Researcher: The target is citrate lyase holo-[acyl-carrier protein] synthase from Bacillota.

Target sequence: MTGIEVILTDMLECREARAARQRQFLMETGCPLLSFSMNIPGPVKTNAALLRAFLSGREALRTALHEQGLPIRREAERHEKTGDELLYAVDAEPSALKALSVRIEEHHPLGRLFDIDVIDRSGRKLSRPTQRRCLICGGPAQDCAHSRRHSVAEMQERIEALLRDFLRD

Starting minibinder: MREISDEEIEREYEQYLLNYGFDDDIDEDDIVEIVAGFLLKQGFEVNRERIRRVLKRFRRNLLRILRRRRQQ

The predicted pose of the binder on its target:
């Protein structure tokens, strides 16, 4: 996995900034939020291929919102060494946003790399009705991470293969 | 079976967070069990109260570092 390596404090600062932006969007718009980031194992969180993967997810998200007539009231993107991410405030029911986000995560060819959170008007993250699936074995992803069932190198190799196949055009 | 050092416990947890990500829904007891599980898989003897103590210190140190970076 080629790119700039981050350290733990970089990621903690990124998470704090993301939470602060979410609170700001909620206060300013009163709309539920879509928070999209990439779920990438290892210290490299972005590179040219990962950015292209993120942009494909962004396009899928924008297309789905447009087709359902769900207006984006405010948006921001952040592209740093800590990863690629966006935040949308959307004039919609949070449950509709959650259904849309889960559908993209489950059906997009790169959807297992996507982490699309829905935050309701109270600032609470909506739970998935089904658990995210592991990139390698297809079981619950959280269980694989907690038990270290797959190595970082193994997960990175699988991700690189997915990116090569998808970006080949 | 050898005893792991406090620094090795900290390093294993730091690498876990960096490599496998943060889970906002995880509490301290779950974190201790995750680290204990990693050490057991590597053949170490585990002491959950020691792991808890080491991780609390590690978290305090991280928060101190973050405060310093924001002040710069």
């Amino acid at each position: 996995m080629t790119g700039i390596e981050v350290i733990l404090t970089d990621m903690l600062e990124c998470r704090e900034a993301r939470a602060a932006r979410q609170r700001q969007f909620l206060m300013e718009t009163g709309c539920p939020l879509l928070s999209f980031s990439m779920n990438i194992p290892g210290p490299v969180k972005t590179n040219a291929a990962l950015l292209r993967a993120f942009l494909s997810g962004r396009e899928a998200l924008r297309t789905a919102l447009h087709e359902q007539g769900l207006p984006i009231r405010r948006e921001a993107e952040r592209h740093e060494k800590t990863g690629d991410e966006l935040l949308y405030a959307v004039d919609a029911e949070p449950s509709a946003l959650k259904a849309l986000s889960v559908r993209i995560e489950e059906h997009h060819p790169l959807g297992r790399l996507f982490d699309i959170d829905v935050i309701d008007r109270s600032g609470r993250k909506l739970s998935r009705p089904t658990q995210r699936r592991c990139l390698i074995c297809g079981g619950p992803a959280q269980d694989c991470a907690h038990s270290r069932r797959h190595s970082v190198a193994e997960m990175q190799e699988r991700i690189e293969a997915l990116l090569r196949d998808f970006l080949r055009d | 079976m050898r005893e792991i050092s406090d620094e090795e416990i900290e390093r294993e947890y730091e690498q876990y967070l960096l490599n496998y990500g943060f889970d906002d829904d995880i509490d301290e007891d779950d974190i201790v069990e995750i680290v204990a599980g990693f050490l057991l898989k590597q053949g170490f003897e585990v002491n959950r109260e020691r792991i808890r103590r080491v991780l609390k210190r590690f978290r305090r140190n991280l928060l101190r570092i973050l405060r310093r970076r924001r002040q710069q």

All structures and outcomes here are computed predictions, and none is confirmed by experiment.

What does Leu66→Val do in the binder's third helix?

Modeller: The modelled interaction gets stronger. Leu66 rests against the target's Leu12 and Glu13, and valine keeps both while adding Thr9 and Glu16. The shorter, branched side chain may fit this helical surface more snugly. Nearby, the target's Glu16 changes salt bridge partner from the binder's Arg70 to Arg67. This variant becomes the baseline.

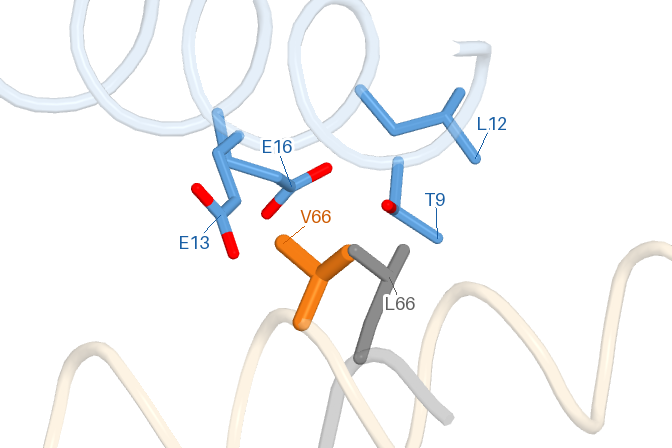
Leu66→Val beside the target's Thr9, Leu12, Glu13 and Glu16, with the old side chain gray, the new one orange and target residues blue. Each close-up shows one of several predicted models, with close polar atoms joined by dashes; the description keeps to bonds found in a majority of the models.

Researcher: What about Phe58→Met with Arg67→Ser, in the same helix?

Modeller: That pair is predicted to weaken binding. Either residue at 58 only grazes the target's Leu8. Serine, short and uncharged, loses the packing and salt bridge that Arg67 has with the target's Glu16, although the binder's Arg70 takes over the bridge. Losing Arg67 is a plausible cause, but the edits aren't separated. Neither is kept.

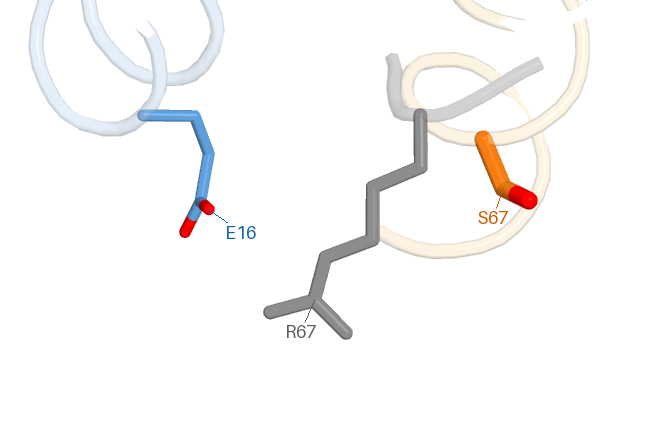
Arg67→Ser with the target's Glu16.

Researcher: And Leu17→Met in the first helix, with Asp24→Glu in the loop after it?

Modeller: Together they are expected to enhance affinity. Methionine lies against the target's Leu8, as leucine does. Asp24 pairs with the target's Arg15 and Lys125, whereas the longer glutamate hydrogen bonds to Gln142 and His146. The binder's Tyr20 also gains a hydrogen bond to the target's Val152 backbone. Neither edit can take sole credit, and both enter the baseline.

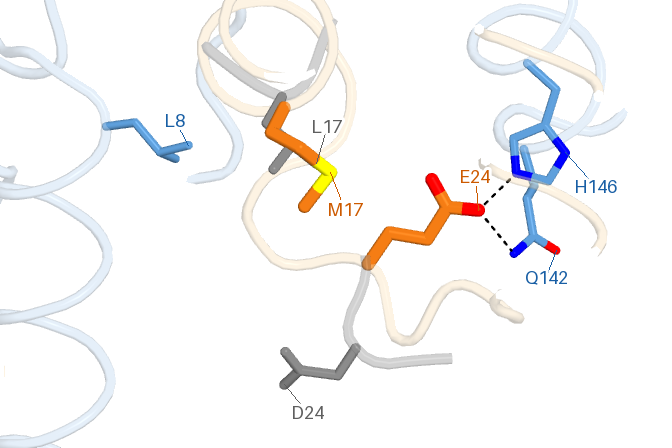
Asp24→Glu and Leu17→Met with the target's Leu8, Gln142 and His146, the old binder overlaid on the new pose.

Researcher: How does Asn19→Ala fare, at the end of the first helix?

Modeller: The calculation disfavors it. Asn19 nestles against the target's Gly42 and Val152, with a hydrogen bond between its backbone and that of Gly42. Alanine only brushes them, and the bond shifts to the binder's Leu18, which loses contact with the target's Val6 and Pro43. The asparagine side chain probably helps seat this stretch, and it stays.

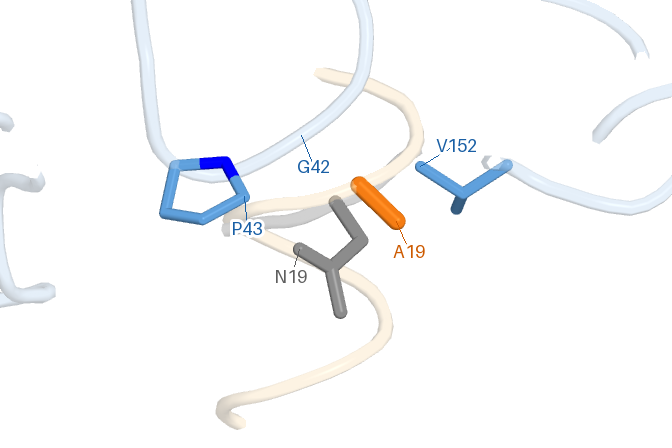
Asn19→Ala near the target's Gly42, Pro43 and Val152.

Researcher: What happens with Phe38→Tyr in the second helix?

Modeller: Predicted binding is essentially unchanged. Both rings lie against the target's Arg148, a common arrangement for aromatics and arginine, and the added hydroxyl finds no hydrogen bond on the target. The baseline keeps phenylalanine.

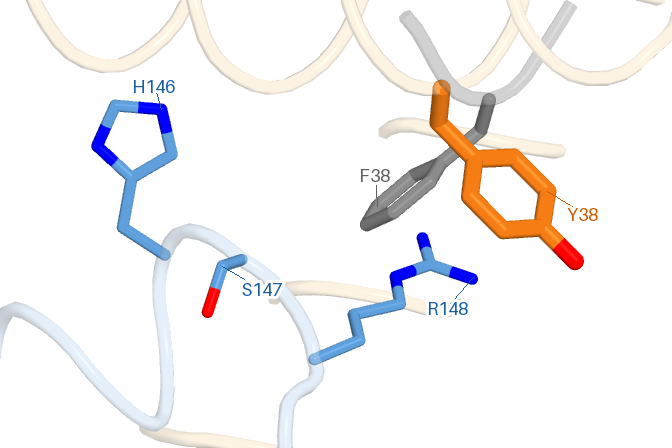
Phe38→Tyr beside the target's His146, Ser147 and Arg148.

Researcher: Suppose we combine Phe22→Tyr in the loop with Arg69→Gln in the third helix.

Modeller: The modelled interaction stays about level. Phe22 contacts the target's Met11, Leu12 and Arg15, while tyrosine settles against Asn39. Arg69 only skims the target's Thr9 and Glu13 in this baseline, so glutamine's lack of contact may cost little, especially as the binder's Arg70 now pairs with Glu13. Neither edit is carried forward.

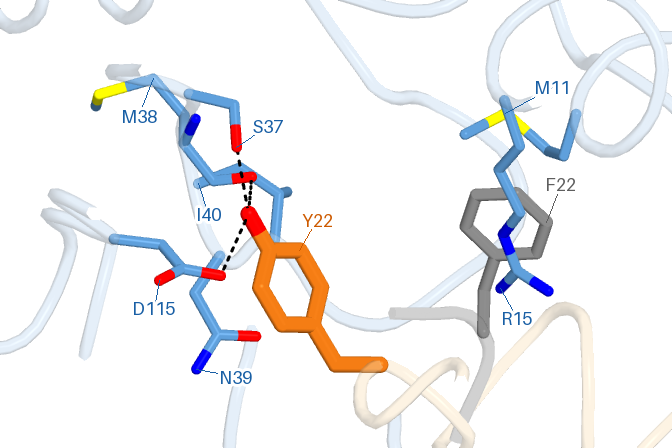
Phe22→Tyr among target residues including Met11, Arg15, Asn39 and Ile40.

Researcher: What of Glu14→Asp in the first helix and Gly21→Asn in the loop?

Modeller: This variant is favored by the calculation. Position 14 stays against the target's Leu8, and Asn21 lightly touches Arg15, where glycine has no lasting contact. The binder's Phe22 moves from the target's Met11 and Leu12 to Asn39, and its Glu12 gains a backbone hydrogen bond with the target's Arg148. The benefit may come from this rearrangement, since the edited residues gain little directly. Both join the baseline.

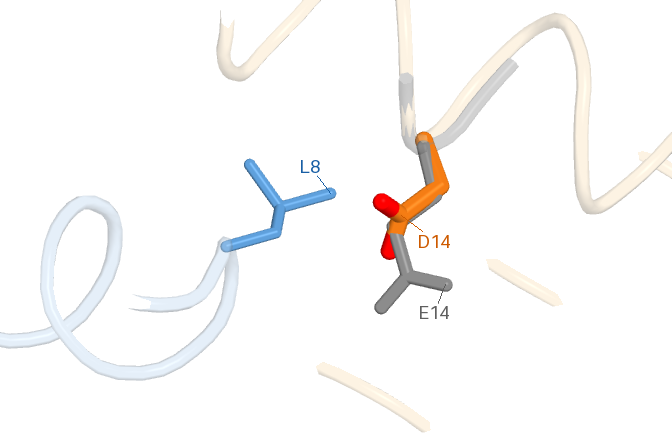
Glu14→Asp next to the target's Leu8.

Researcher: Does Arg69→Lys change anything?

Modeller: Predicted affinity hardly moves. In this baseline, Arg69 hydrogen bonds to the target's Thr9 and forms salt bridges with Asp10 and Glu13. Lysine keeps the charge but holds only Glu13, which suggests that arginine's wider network is dispensable. The baseline is unchanged.

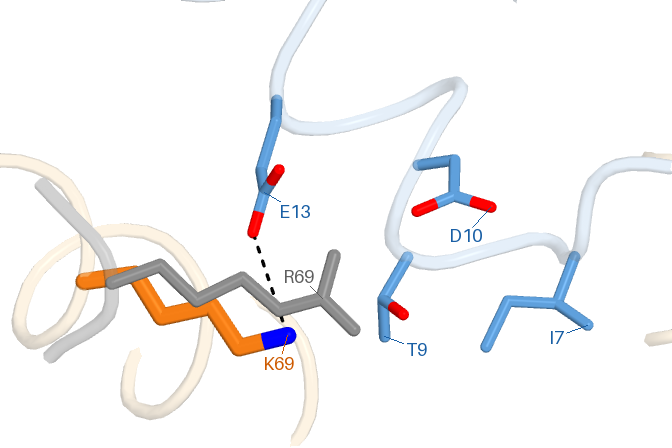
Arg69→Lys with the target's Ile7, Thr9, Asp10 and Glu13.

Researcher: How about Asp14→Glu together with Asn21→Met?

Modeller: The modelled interaction gets weaker. The restored glutamate still touches the target's Leu8, and methionine leans on Arg15 more fully than asparagine does. Elsewhere, the binder's Phe22 trades the target's Ile40 for Ala145, and its Leu62 leaves the target's Leu8. These contacts don't clearly explain the loss or assign it to either edit. Asp14 and Asn21 remain.

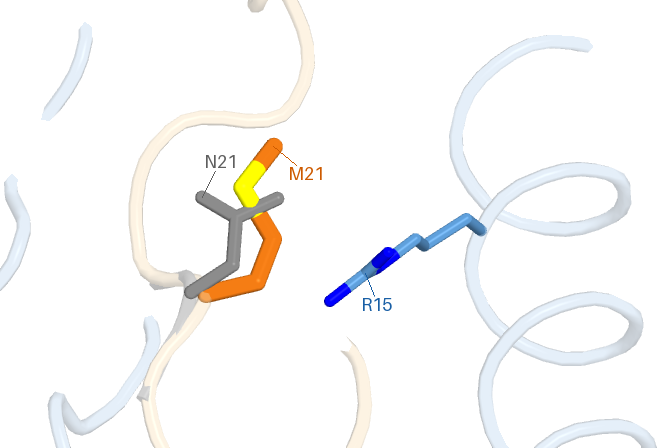
Asn21→Met beside the target's Arg15.

Researcher: And Arg69→Tyr with Arg70→Leu, near the binder's C terminus?

Modeller: They are expected to reduce affinity. Tyrosine gives up Arg69's bonds to the target's Thr9, Asp10 and Glu13. Leucine packs against the target's Glu13 and Glu16, which Arg70 barely reaches. Removing both positive charges opposite an acidic helix may be the trouble, given that the earlier Gln69 variant, which keeps Arg70, is neutral. Both arginines stay.

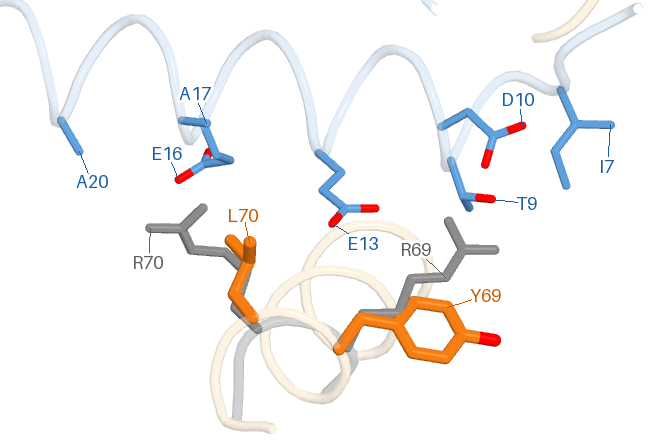
Arg69→Tyr and Arg70→Leu along the target helix bearing Thr9, Asp10, Glu13 and Glu16.

Researcher: What does Leu62→Tyr do in the third helix?

Modeller: It is predicted to weaken binding sharply. Both residues contact the target's Leu8 and Leu12, so the contacts alone don't explain the drop. One possibility is that a bulky ring with a polar tip fits poorly where leucine meets two other leucines. Leu62 is retained.

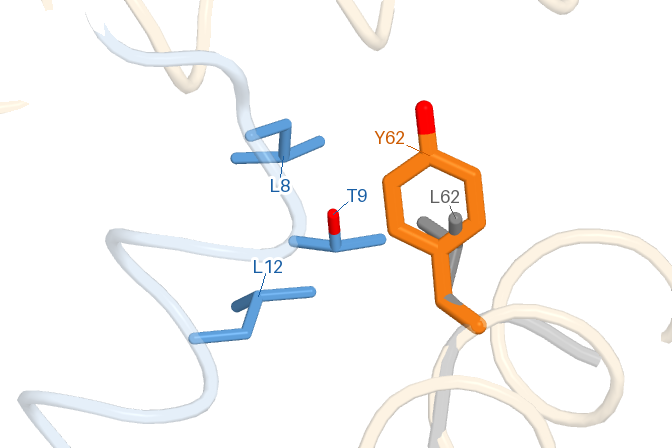
Leu62→Tyr against the target's Leu8, Thr9 and Leu12.

Researcher: What if Glu24→Arg comes with Val66→Leu?

Modeller: The calculation disfavors the combination. In the current baseline, Glu24 forms salt bridges with the target's Arg15 and Arg18. Arginine keeps the backbone hydrogen bond to Arg15 but loses the bridges and puts a like charge near Arg18. Leu66 loses the target's Thr9, undoing an edit that was favored alone. Either could contribute, and neither is adopted.

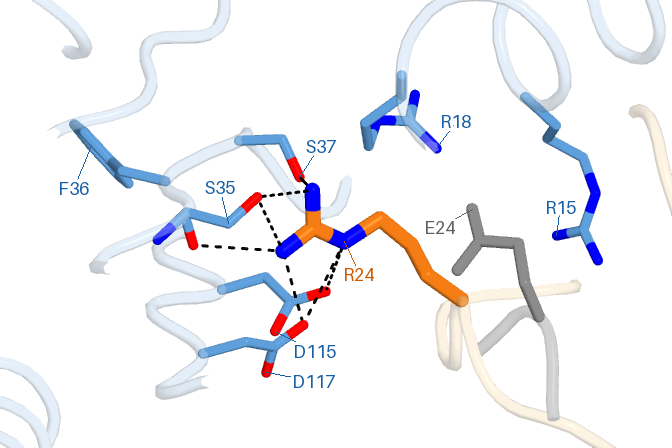
Glu24→Arg near target residues including Arg15, Arg18, Asp115 and Asp117.

Researcher: And Glu12→Asp in the first helix, with Ile34→Val in the second?

Modeller: These are predicted to strengthen binding. Asp12 keeps the salt bridge to the target's Arg148 but loses the backbone hydrogen bond. Val34 still rests on the target's His146 and gains a backbone hydrogen bond with Arg148. The binder's Tyr16 shifts from His146 onto Arg148, and its Asn21 bonds to the target's Lys45. Shorter side chains may let the binder settle around Arg148, though their separate effects are unknown. Both go into the baseline.

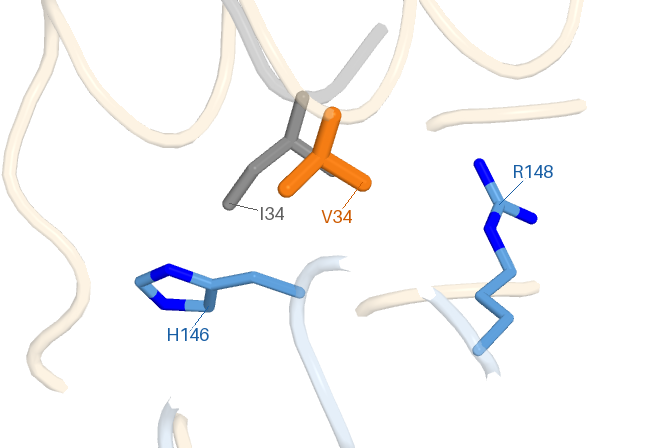
Ile34→Val with the target's His146 and Arg148.

Researcher: What comes of Phe38→Tyr paired with Lys41→Arg, both in the second helix?

Modeller: The calculation shows no real preference. Tyrosine again lies against the target's Arg148. Lys41 scarcely reaches the target's Ser147, and arginine brings its positive charge near Arg148 without an evident net penalty. The baseline stands.

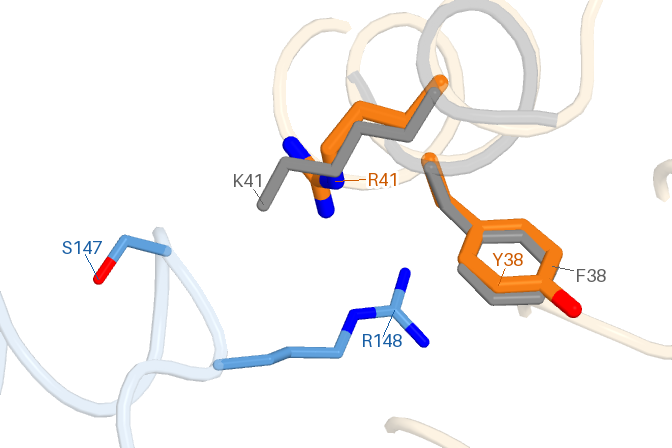
Phe38→Tyr and Lys41→Arg beside the target's Ser147 and Arg148.

Researcher: How does Leu18→Met in the first helix do with Phe38→Asp?

Modeller: Expected affinity is much the same. Methionine keeps the contacts with the target's Val6 and Ile7 and the backbone hydrogen bond to Lys45, exchanging Pro43 for Leu8 and Met11. Aspartate forms a salt bridge with the target's Arg148, while the binder's Tyr16 loses its packing there and on Ala145. Gains and losses may cancel, and neither edit is kept.

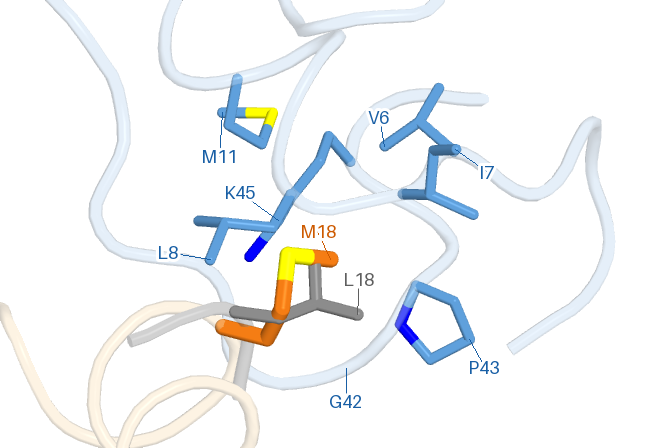
Leu18→Met among target residues including Val6, Ile7, Leu8, Met11, Pro43 and Lys45.

Researcher: What about Tyr16→Phe and Asn19→Gly, both in the first helix?

Modeller: With these, the modelled interaction weakens. Lacking the hydroxyl, Phe16 loses the hydrogen bond to the target's Ala145 backbone, and it lies against His146 and Arg148. Glycine keeps the backbone bond to the target's Gly42 but loses the packing on Gly42 and Val152. That echoes Asn19→Ala, though Phe16 may share the cost. The baseline keeps Tyr16 and Asn19.

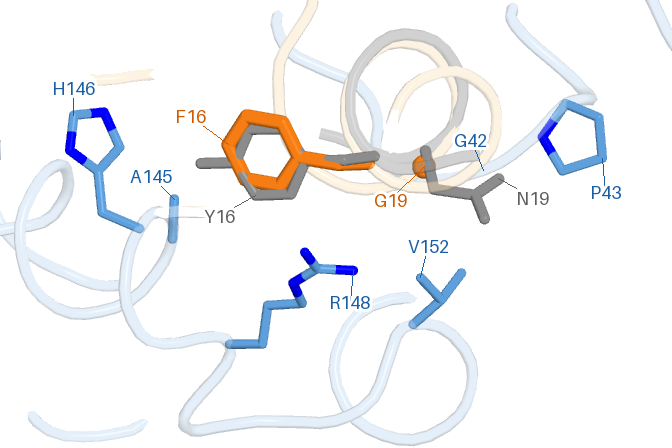
Tyr16→Phe and Asn19→Gly with the target's Gly42, Ala145, His146, Arg148 and Val152.

Researcher: And Arg70→Leu by itself?

Modeller: It leaves predicted binding about where it is. Arg70 touches the target's Glu16 and Ala17 without a salt bridge, and leucine offers comparable packing on Glu13 and Glu16. The earlier loss with Arg69→Tyr therefore probably involves the tyrosine or the combination, although the baseline has changed since. Arg70 stays.

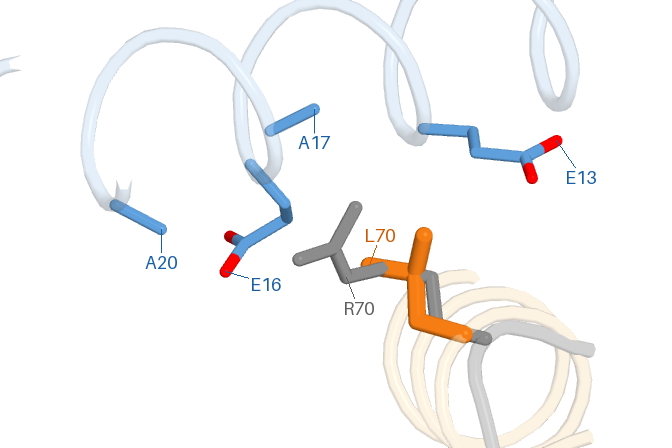
Arg70→Leu facing the target's Glu13, Glu16, Ala17 and Ala20.

Researcher: Which design comes out best overall?

Modeller: The one carrying Glu12→Asp, Glu14→Asp, Leu17→Met, Gly21→Asn, Asp24→Glu, Ile34→Val and Leu66→Val. Its modelled interaction is far stronger than the starting design's, and its interface is predicted with confidence.

Final sequence: MREISDEEIERDYDQYMLNYNFDEDIDEDDIVEVVAGFLLKQGFEVNRERIRRVLKRFRRNLLRIVRRRRQQ

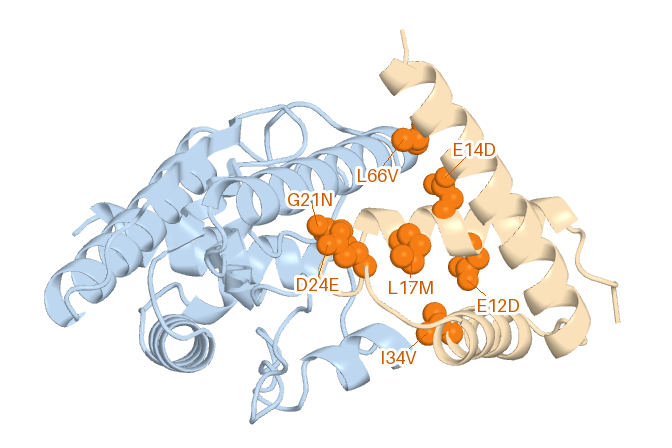
The final complex, with the target pale blue, the binder pale orange and side chains that differ from the start shown as orange spheres.

Researcher: So what does this target want from a binder?

Modeller: Against the target helix bearing Leu8, Thr9 and Leu12, the predictions favor aliphatic side chains, with leucine at binder position 62 and valine at 66. Binder Met17 and Leu18 extend that nonpolar contact over the target's Val6, Ile7 and Leu8.

Around the target's Ala145, His146 and Arg148, the favored design places Asp12 for a salt bridge, Val34 for close packing, and Tyr16 and Tyr20 for ring contacts and hydrogen bonds to the target backbone. Tyr20 is never varied, so its importance is inferred from contacts. Binder Asn19 fits against the target's Gly42 and Val152, and Asn21 bonds to Lys45.

Opposite charges also meet: binder Glu24 and Asp25 face the target's Arg15, Arg18 and Lys125, and binder Arg67 pairs with the target's Glu16. Binder positions 38, 41, 69 and 70 tolerate some substitution with little predicted change.

Above all, the predictions argue against tyrosine at 62, and they disfavor trimming Asn19. On the less certain evidence of paired edits, they also argue against a positive charge at 24, serine at 67, and replacing both Arg69 and Arg70 with uncharged residues.